Side-chain replacements in a nanobody against a PurC-like domain

The target is the purine catabolism PurC-like domain-containing protein: MPLRISDIVNLPELRTRIFAGSKGIHNTLSWAHVCELSDPTEWLGEGHLLMTTGIGIPKKPKVQAKYIERLSQAGLAGMMIGENMQAPEDLSALAEAAEKFNFPILMTEYGVPFASVTRAVYDAERQ

The starting nanobody, numbered sequentially rather than by an antibody scheme, is: QVQLQESGGGLVQAGGSLRLSCVASGRGSSIIDVVWFRQAPGKERKFVAAIFVDRTRYAESVKGRFTISRDNAKNTVHLQMNSLKPEDTAVYYCHSAGDDGQGAYWGKGTQVTVSS

Backbone model:
Amino acid sequence: MPLRISDIVNLPELRTRIFAGSKGIHNTLSWAHVCELSDPTEWLGEGHLLMTTGIGIPKKPKVQAKYIERLSQAGLAGMMIGENMQAPEDLSALAEAAEKFNFPILMTEYGVPFASVTRAVYDAERQ
Amino acid sequence: QVQLQESGGGLVQAGGSLRLSCVASGRGSSIIDVVWFRQAPGKERKFVAAIFVDRTRYAESVKGRFTISRDNAKNTVHLQMNSLKPEDTAVYYCHSAGDDGQGAYWGKGTQVTVSS
């Protein structure tokens, strides 16, 4: 059975919740990567979960919306933001775009290592 | 805190080979995934190759010429670069997450110069 975004949310040790785009929680997922570049779509695509501290997320609402559109159109399975790190304070436009494109945005509690999420994806993929 | 260090760069003639290494050290340095990027002067960093435990991916421009591999005993990832071309000239960076928190890390880079 393919791994899905909802499976990440359902692993309690990862302390990860859906923030927006919940209609996309069944997107299939095969790889998770940390990427702090402003445009990760050059190398991330189909079935990938983008993990970020939020530093690459633009502050301006229209740019936030285009950022989500670009990720969705590149085929990413979703994105995960580390809570209380470097994301802009106002993510309302990001969330609105996530709902428009059915692009799931996850929030992971501060202190959960990105490598733990990567490991969970790897372990599930091999089963 | 994780620290990444690249090595193995240098000057080589077209058609030659180089082997880059990315060594992780520090707390939480048991890295699972490593991505190599390269940056030519005045350009953005571009994806080269990635390894996720035992799976590999390559940029189309390097498939068949570059091989990424992992030595878990040494916590090291290698990039074997064969049949080098002048367009491969760049600073090469490794990038990874640590397991010391929600950190993401870059190495300082190693210069690769391919002369025609």

All structures and binding effects here come from computation, not measurement.

1. Problem: Is the V35Y/V53F variant predicted to bind better than the starting design? Solution: Yes, it is an improvement. In CDR1, Y35 keeps valine's packing against target H33 and W43 and adds hydrogen bonds to H33 and the V34 backbone. In CDR2, V53 meets only target Y122, whereas F53 also reaches W31, T118 and R119. Binder F52 trades target T118 and Y122 for H33, and binder D33 loses its bond to H33. The larger rings probably fill space the valines leave open. This becomes the working design.

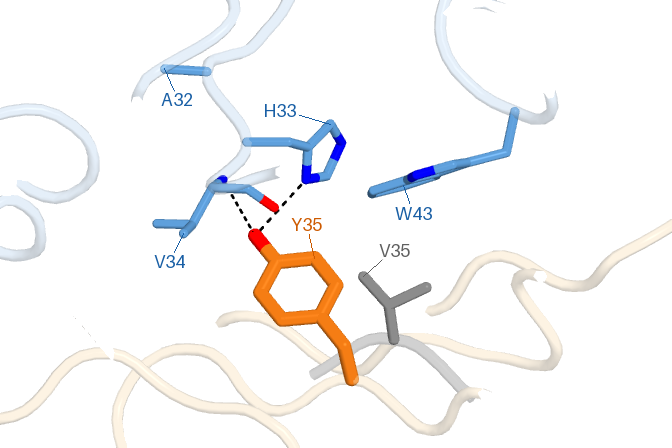
V35Y beside target A32, H33, V34 and W43, with the old side chain gray, the new one orange and target residues blue. Dashes in these pictures mark polar contacts in a single prediction; some don't hold up in repeat predictions, and the text doesn't count them.

2. Problem: What is the predicted effect of Y35W/D99S on binding? Solution: Negative, strongly so. The variant cannot be placed reliably on the target. Tryptophan is bulkier than Y35 and lacks its hydroxyl, so it may fit poorly against target H33 and V34. Binder D99 only grazes target P113 and A115, though its replacement could also contribute.

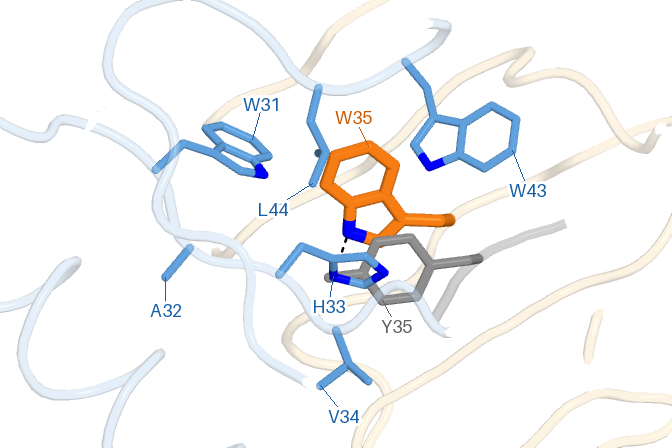
Y35W among target H33, V34 and W43.

3. Problem: True or false: F53V/A97I/G101Y strengthens predicted binding. Solution: False; it gets much weaker. No dependable model of the complex emerges. Valine removes the ring lying against target W31 and Y122, while the CDR3 replacements add bulk near target P113 and F114. Their effects cannot be separated.

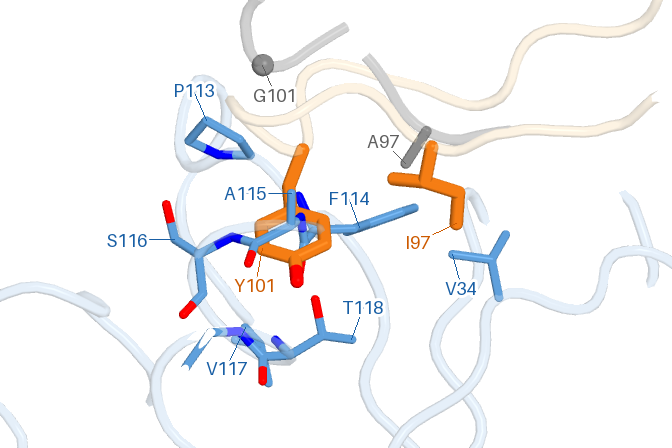
G101Y and A97I overlaid on the earlier pose, near target V34, P113 and F114.

4. Problem: Is F53R/D54E/H95Y a predicted improvement over the working design? Solution: No, it's a step backward. R53 merely brushes target H33, giving up the ring's packing, and E54 lacks the salt bridge D54 makes to target R126. Y95 gains hydrogen bonds to target E36 and T53, but the binder shifts and its Y35 loses the bonds to target H33 and V34. The gains apparently fail to cover the losses.

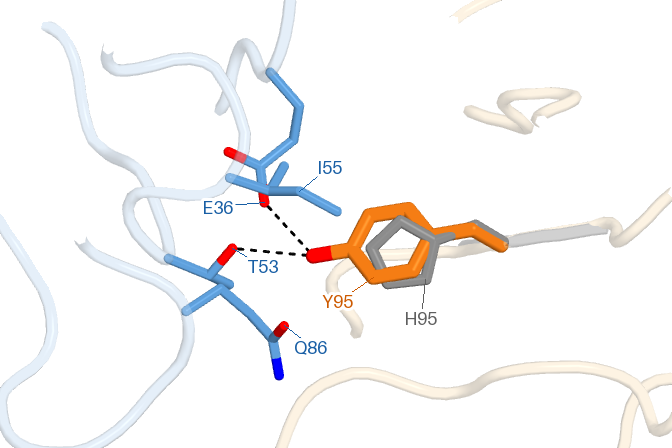
H95Y near target E36, T53 and I55, with the old binder overlaid on the new pose.

5. Problem: What is the computed effect of D33E/F52Y on binding? Solution: Positive. E33 hydrogen-bonds to target T118 and rests against it, as D33 does, and Y52 keeps phenylalanine's contacts with target W31 and H33. These unchanged contacts do not explain the gain. Both conservative replacements enter the working design.

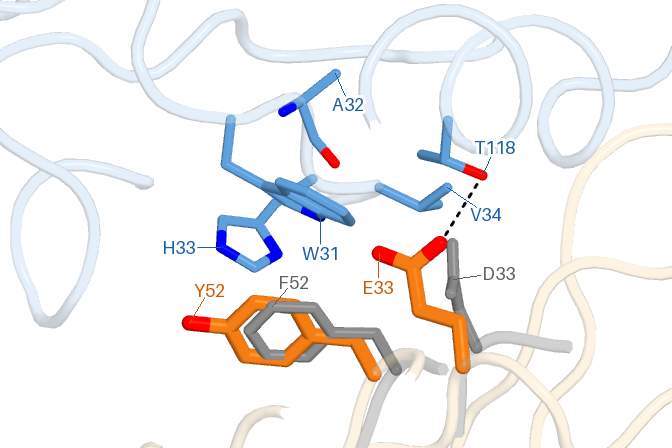
D33E and F52Y beside target W31, H33 and T118.

6. Problem: True or false: R57K/A104S strengthens modelled binding. Solution: False; it weakens. K57 still lies against target W43 but loses arginine's hydrogen bond to that residue's backbone. S104 turns a marginal contact with target E36 into a hydrogen bond. Arginine's longer reach may be worth more than this new bond.

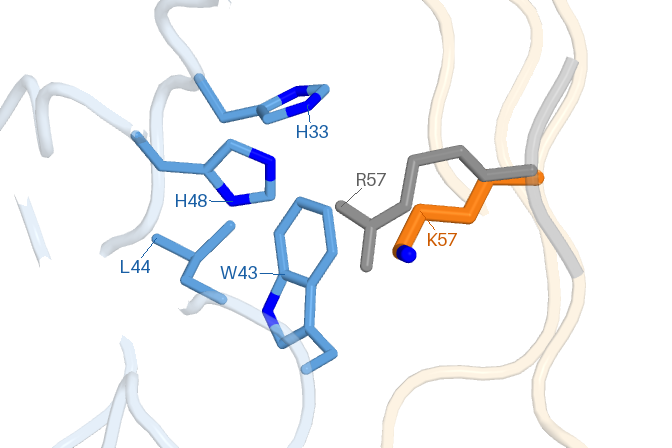
R57K near target H33, W43 and H48.

7. Problem: Is F53Y/G103A expected to bind better than the working design? Solution: No, it's a step backward. Y53 retains target W31, R119 and Y122 but loses T118, and A103 gives up glycine's faint contacts. Binder G101 and Q102 do gain hydrogen bonds to the target backbone. The added hydroxyl may be awkward at 53, or CDR3 may need glycine's flexibility.

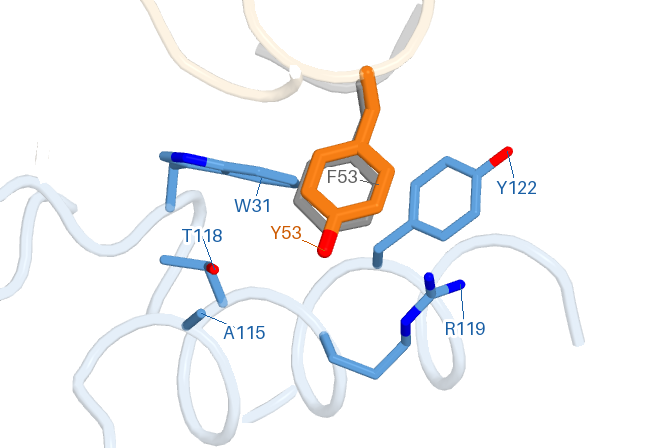
F53Y among target W31, T118, R119 and Y122.

8. Problem: What effect is F53I/Q102R/A104H predicted to have on binding? Solution: A large negative one. With no credible placement, the new contacts are unknown. Isoleucine probably cannot cover the surface F53 does, and the larger R102 and H104 may crowd sites near target M85 and V34 that their predecessors only skim.

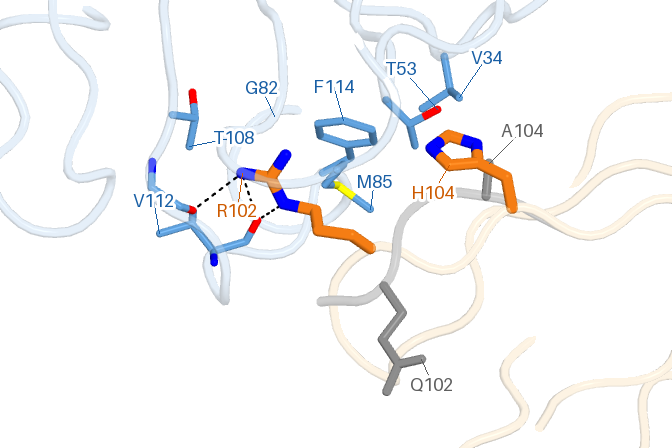
Q102R and A104H near target V34, M85 and F114.

9. Problem: True or false: D54N/G98W improves computed binding. Solution: False; it becomes far weaker. The original residues make only light contact, D54 with target Y122 and G98 with target P113, yet the variant has no trustworthy bound structure. Tryptophan may lack room or distort CDR3, although the lost charge at 54 could also matter.

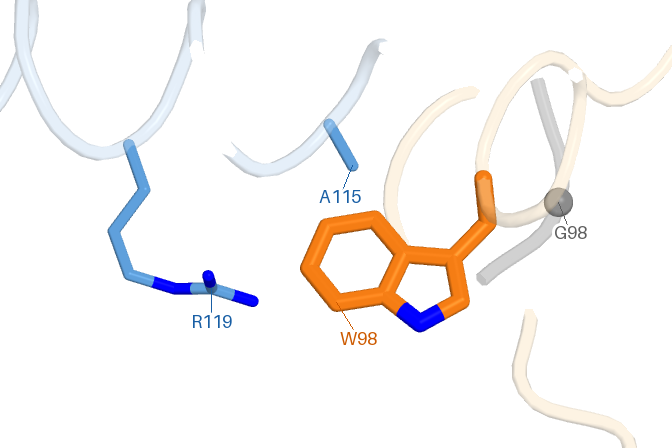
G98W beside target A115 and R119.

10. Problem: Does R57K/H95N/G98L improve on the working design's predicted binding? Solution: No, it's a long step backward. Here K57 keeps both the packing and the backbone bond with target W43. N95 loses histidine's slight contacts, L98 remains peripheral, and binder K46 leaves target E42. Such small changes do not account for so large a drop.

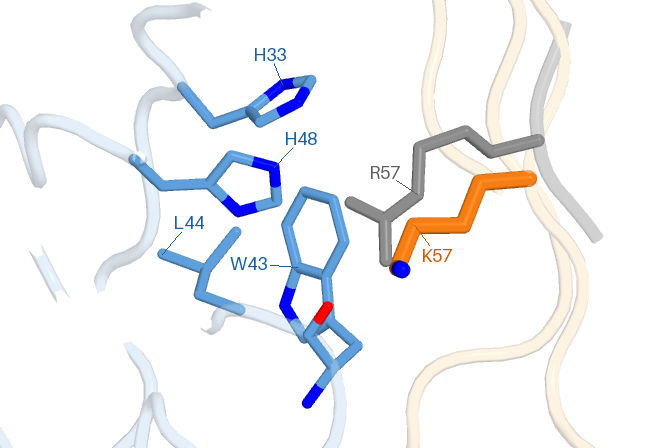
R57K beside target W43, L44 and H48.

11. Problem: What is the modelled effect of F53G/R55N/A97D on binding? Solution: Sharply negative. No reliable complex is found, so the explanation rests on the old contacts. Glycine deletes the F53 ring, asparagine cannot replace the salt bridge from R55 to target E125, and aspartate puts a charge where A97 meets the target's hydrophobic F114.

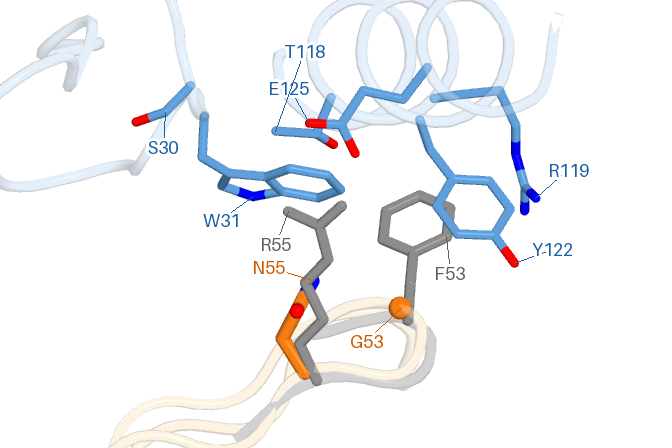
F53G and R55N overlaid on the earlier pose, near target W31, Y122 and E125.

12. Problem: True or false: E33I/Y35L/F53W strengthens predicted binding. Solution: False; it weakens greatly. The binder's position becomes uncertain. Nonpolar side chains cannot reproduce the hydrogen bonds from E33 to target T118 and from Y35 to target H33, and tryptophan, though aromatic, may be too large for the F53 site.

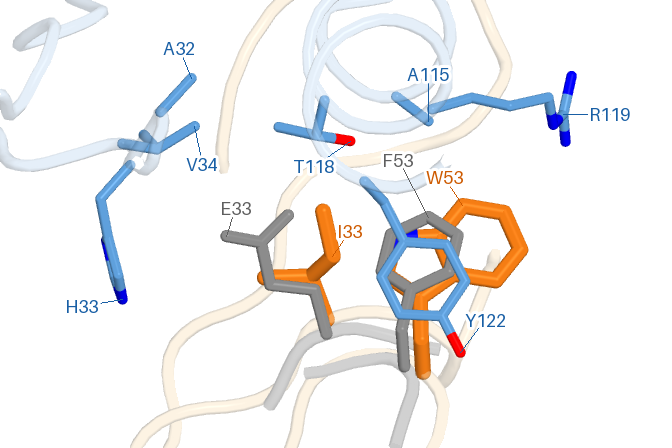
F53W and E33I near target H33, T118 and Y122.

13. Problem: Is Y35V/F53V/G101Y a computed improvement in binding? Solution: No, it's a setback. Restoring the starting valines leaves position 35 with only target W43 and position 53 with only target Y122, and binder E33 loses target T118. Y101 settles against target Y110, G111 and P113, which glycine hardly reaches, but this seems insufficient compensation.

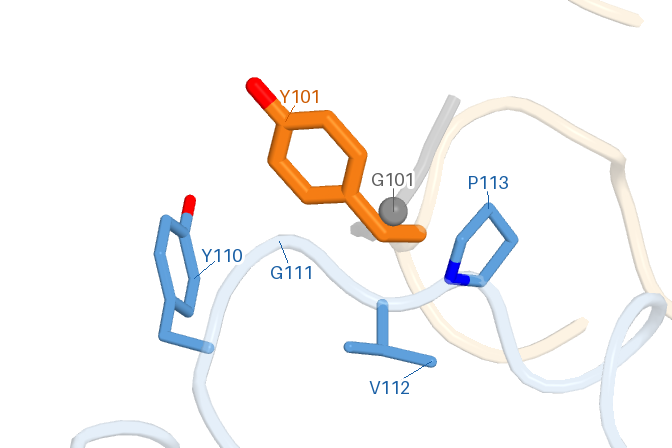
G101Y beside target Y110, G111 and P113.

14. Problem: What is the expected effect of F53I/R55P/R57V on binding? Solution: Very negative. No convincing bound arrangement appears. CDR2 loses the F53 ring along with the arginines that bond to target E125 and the W43 backbone, and proline may also strain the loop. Any of these could contribute.

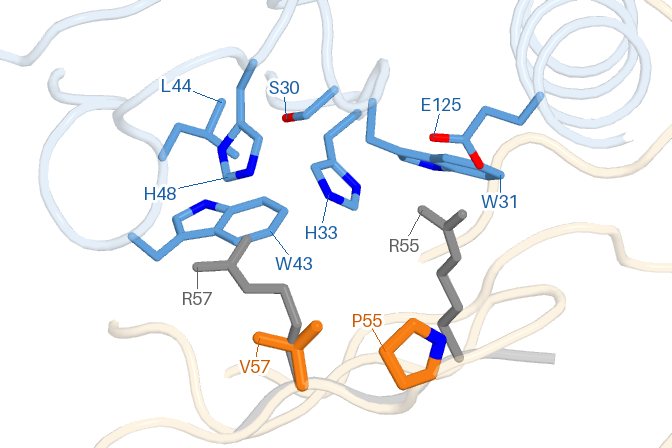
R57V and R55P overlaid on the earlier pose, near target W31, W43 and E125.

15. Problem: True or false: D54R/R55N tightens modelled binding. Solution: False; it gets weaker. R55 rests on target W31 and pairs with E125, whereas neither N55 nor R54 holds a lasting contact. Binder I32 gains packing, but binder K46 and F47 lose contacts with target E42. A positive charge one position away apparently cannot substitute for R55.

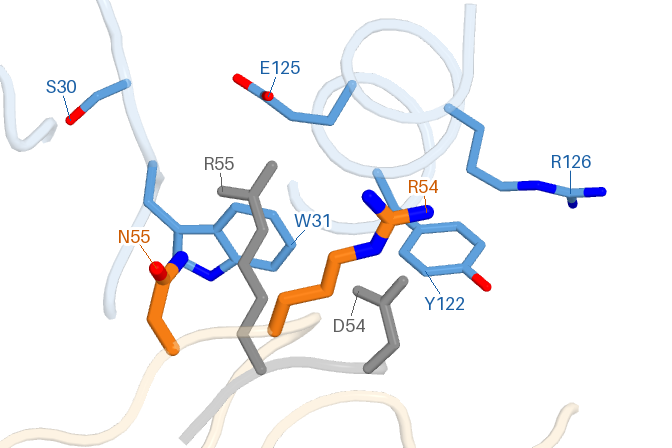
R55N and D54R near target W31, Y122, E125 and R126.

16. Problem: Is A97I/G101H/Q102P predicted to bind better than the working design? Solution: Yes, it is an improvement. Where A97 meets only target F114, I97 also reaches V34, A115 and T118. H101 lies against target Y110 and P102 against G82, Y110 and F114, replacing glancing contacts. Binder E33 moves its hydrogen bond from target T118 to W31. Fuller coverage of this largely nonpolar patch probably helps, and the working design takes all three replacements. A97I also appears in variant 3, so a losing combination need not rule out its parts.

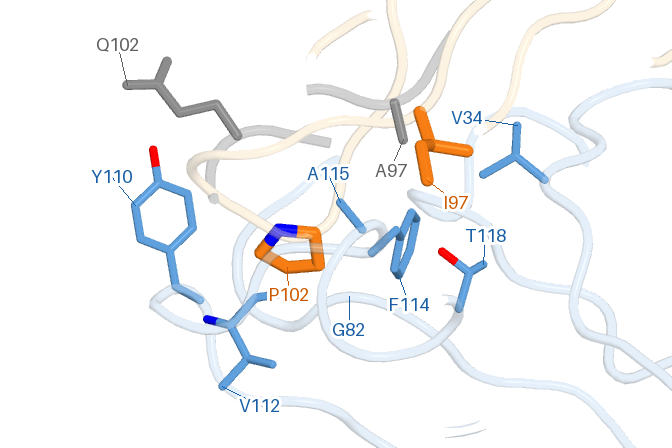
Q102P and A97I near target V34, Y110 and F114, with the old binder overlaid on the new pose.

17. Problem: What is the predicted effect of Y52L/F53Y on binding? Solution: Strongly negative. The binder shifts, L52 exchanges target W31 for W43, and Y53 has no stable contact. Binder E33 also loses its bond to target W31. Since Y53 keeps most of its packing in variant 7, the ring at 52 may help hold its neighbor in place.

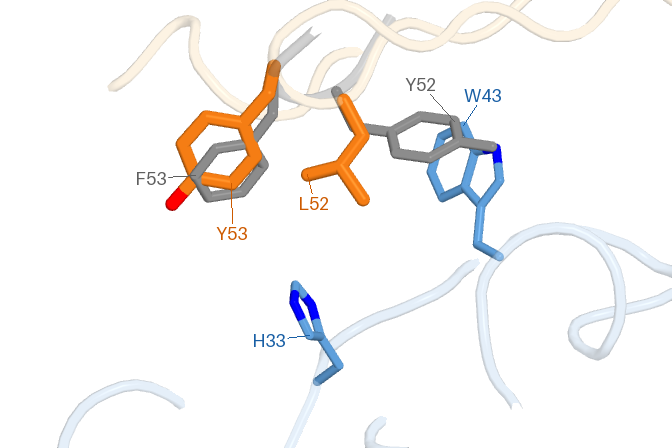
Y52L and F53Y with target H33 and W43, the old binder overlaid on the new pose.

The best design is variant 16, which carries D33E/V35Y/F52Y/V53F/A97I/G101H/Q102P and is predicted to bind far better than the start, with moderate confidence in its modelled interface. Its sequence is: QVQLQESGGGLVQAGGSLRLSCVASGRGSSIIEVYWFRQAPGKERKFVAAIYFDRTRYAESVKGRFTISRDNAKNTVHLQMNSLKPEDTAVYYCHSIGDDHPGAYWGKGTQVTVSS

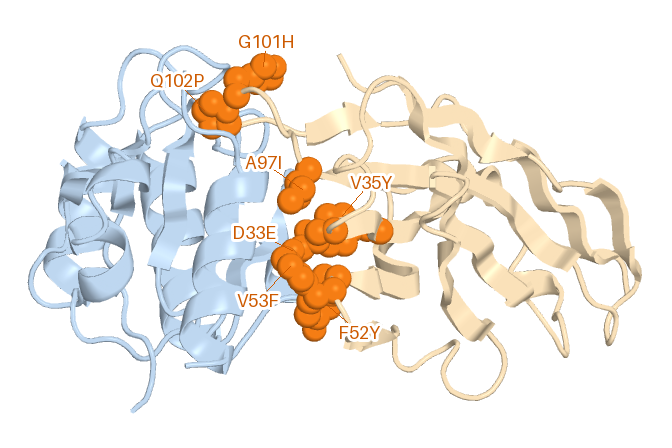
The final complex, with the target pale blue, the binder pale orange and side chains that differ from the start as orange spheres.

Because replacements always come in groups here, preferences at single positions are inferences. The predictions favor an aromatic core on the binder: Y35 against target H33, V34 and W43, Y52 against W31 and H33, and F53 spanning W31, T118, R119 and Y122. Around it they favor long polar side chains, with binder E33 bonding to target W31 and H33, R55 to E125, and R57 to H33 and the W43 backbone. In CDR3 they favor I97, H101 and P102 together over the target's Y110 and F114 patch, while framework F37 and F47, never varied, cover target W43.

The predictions disfavor combinations that replace Y35 or F53, even with another aromatic residue, remove the ring at 52, give up R55 or R57, or put bulk at G98. New hydrogen bonds elsewhere do not appear to make up for disturbing these positions.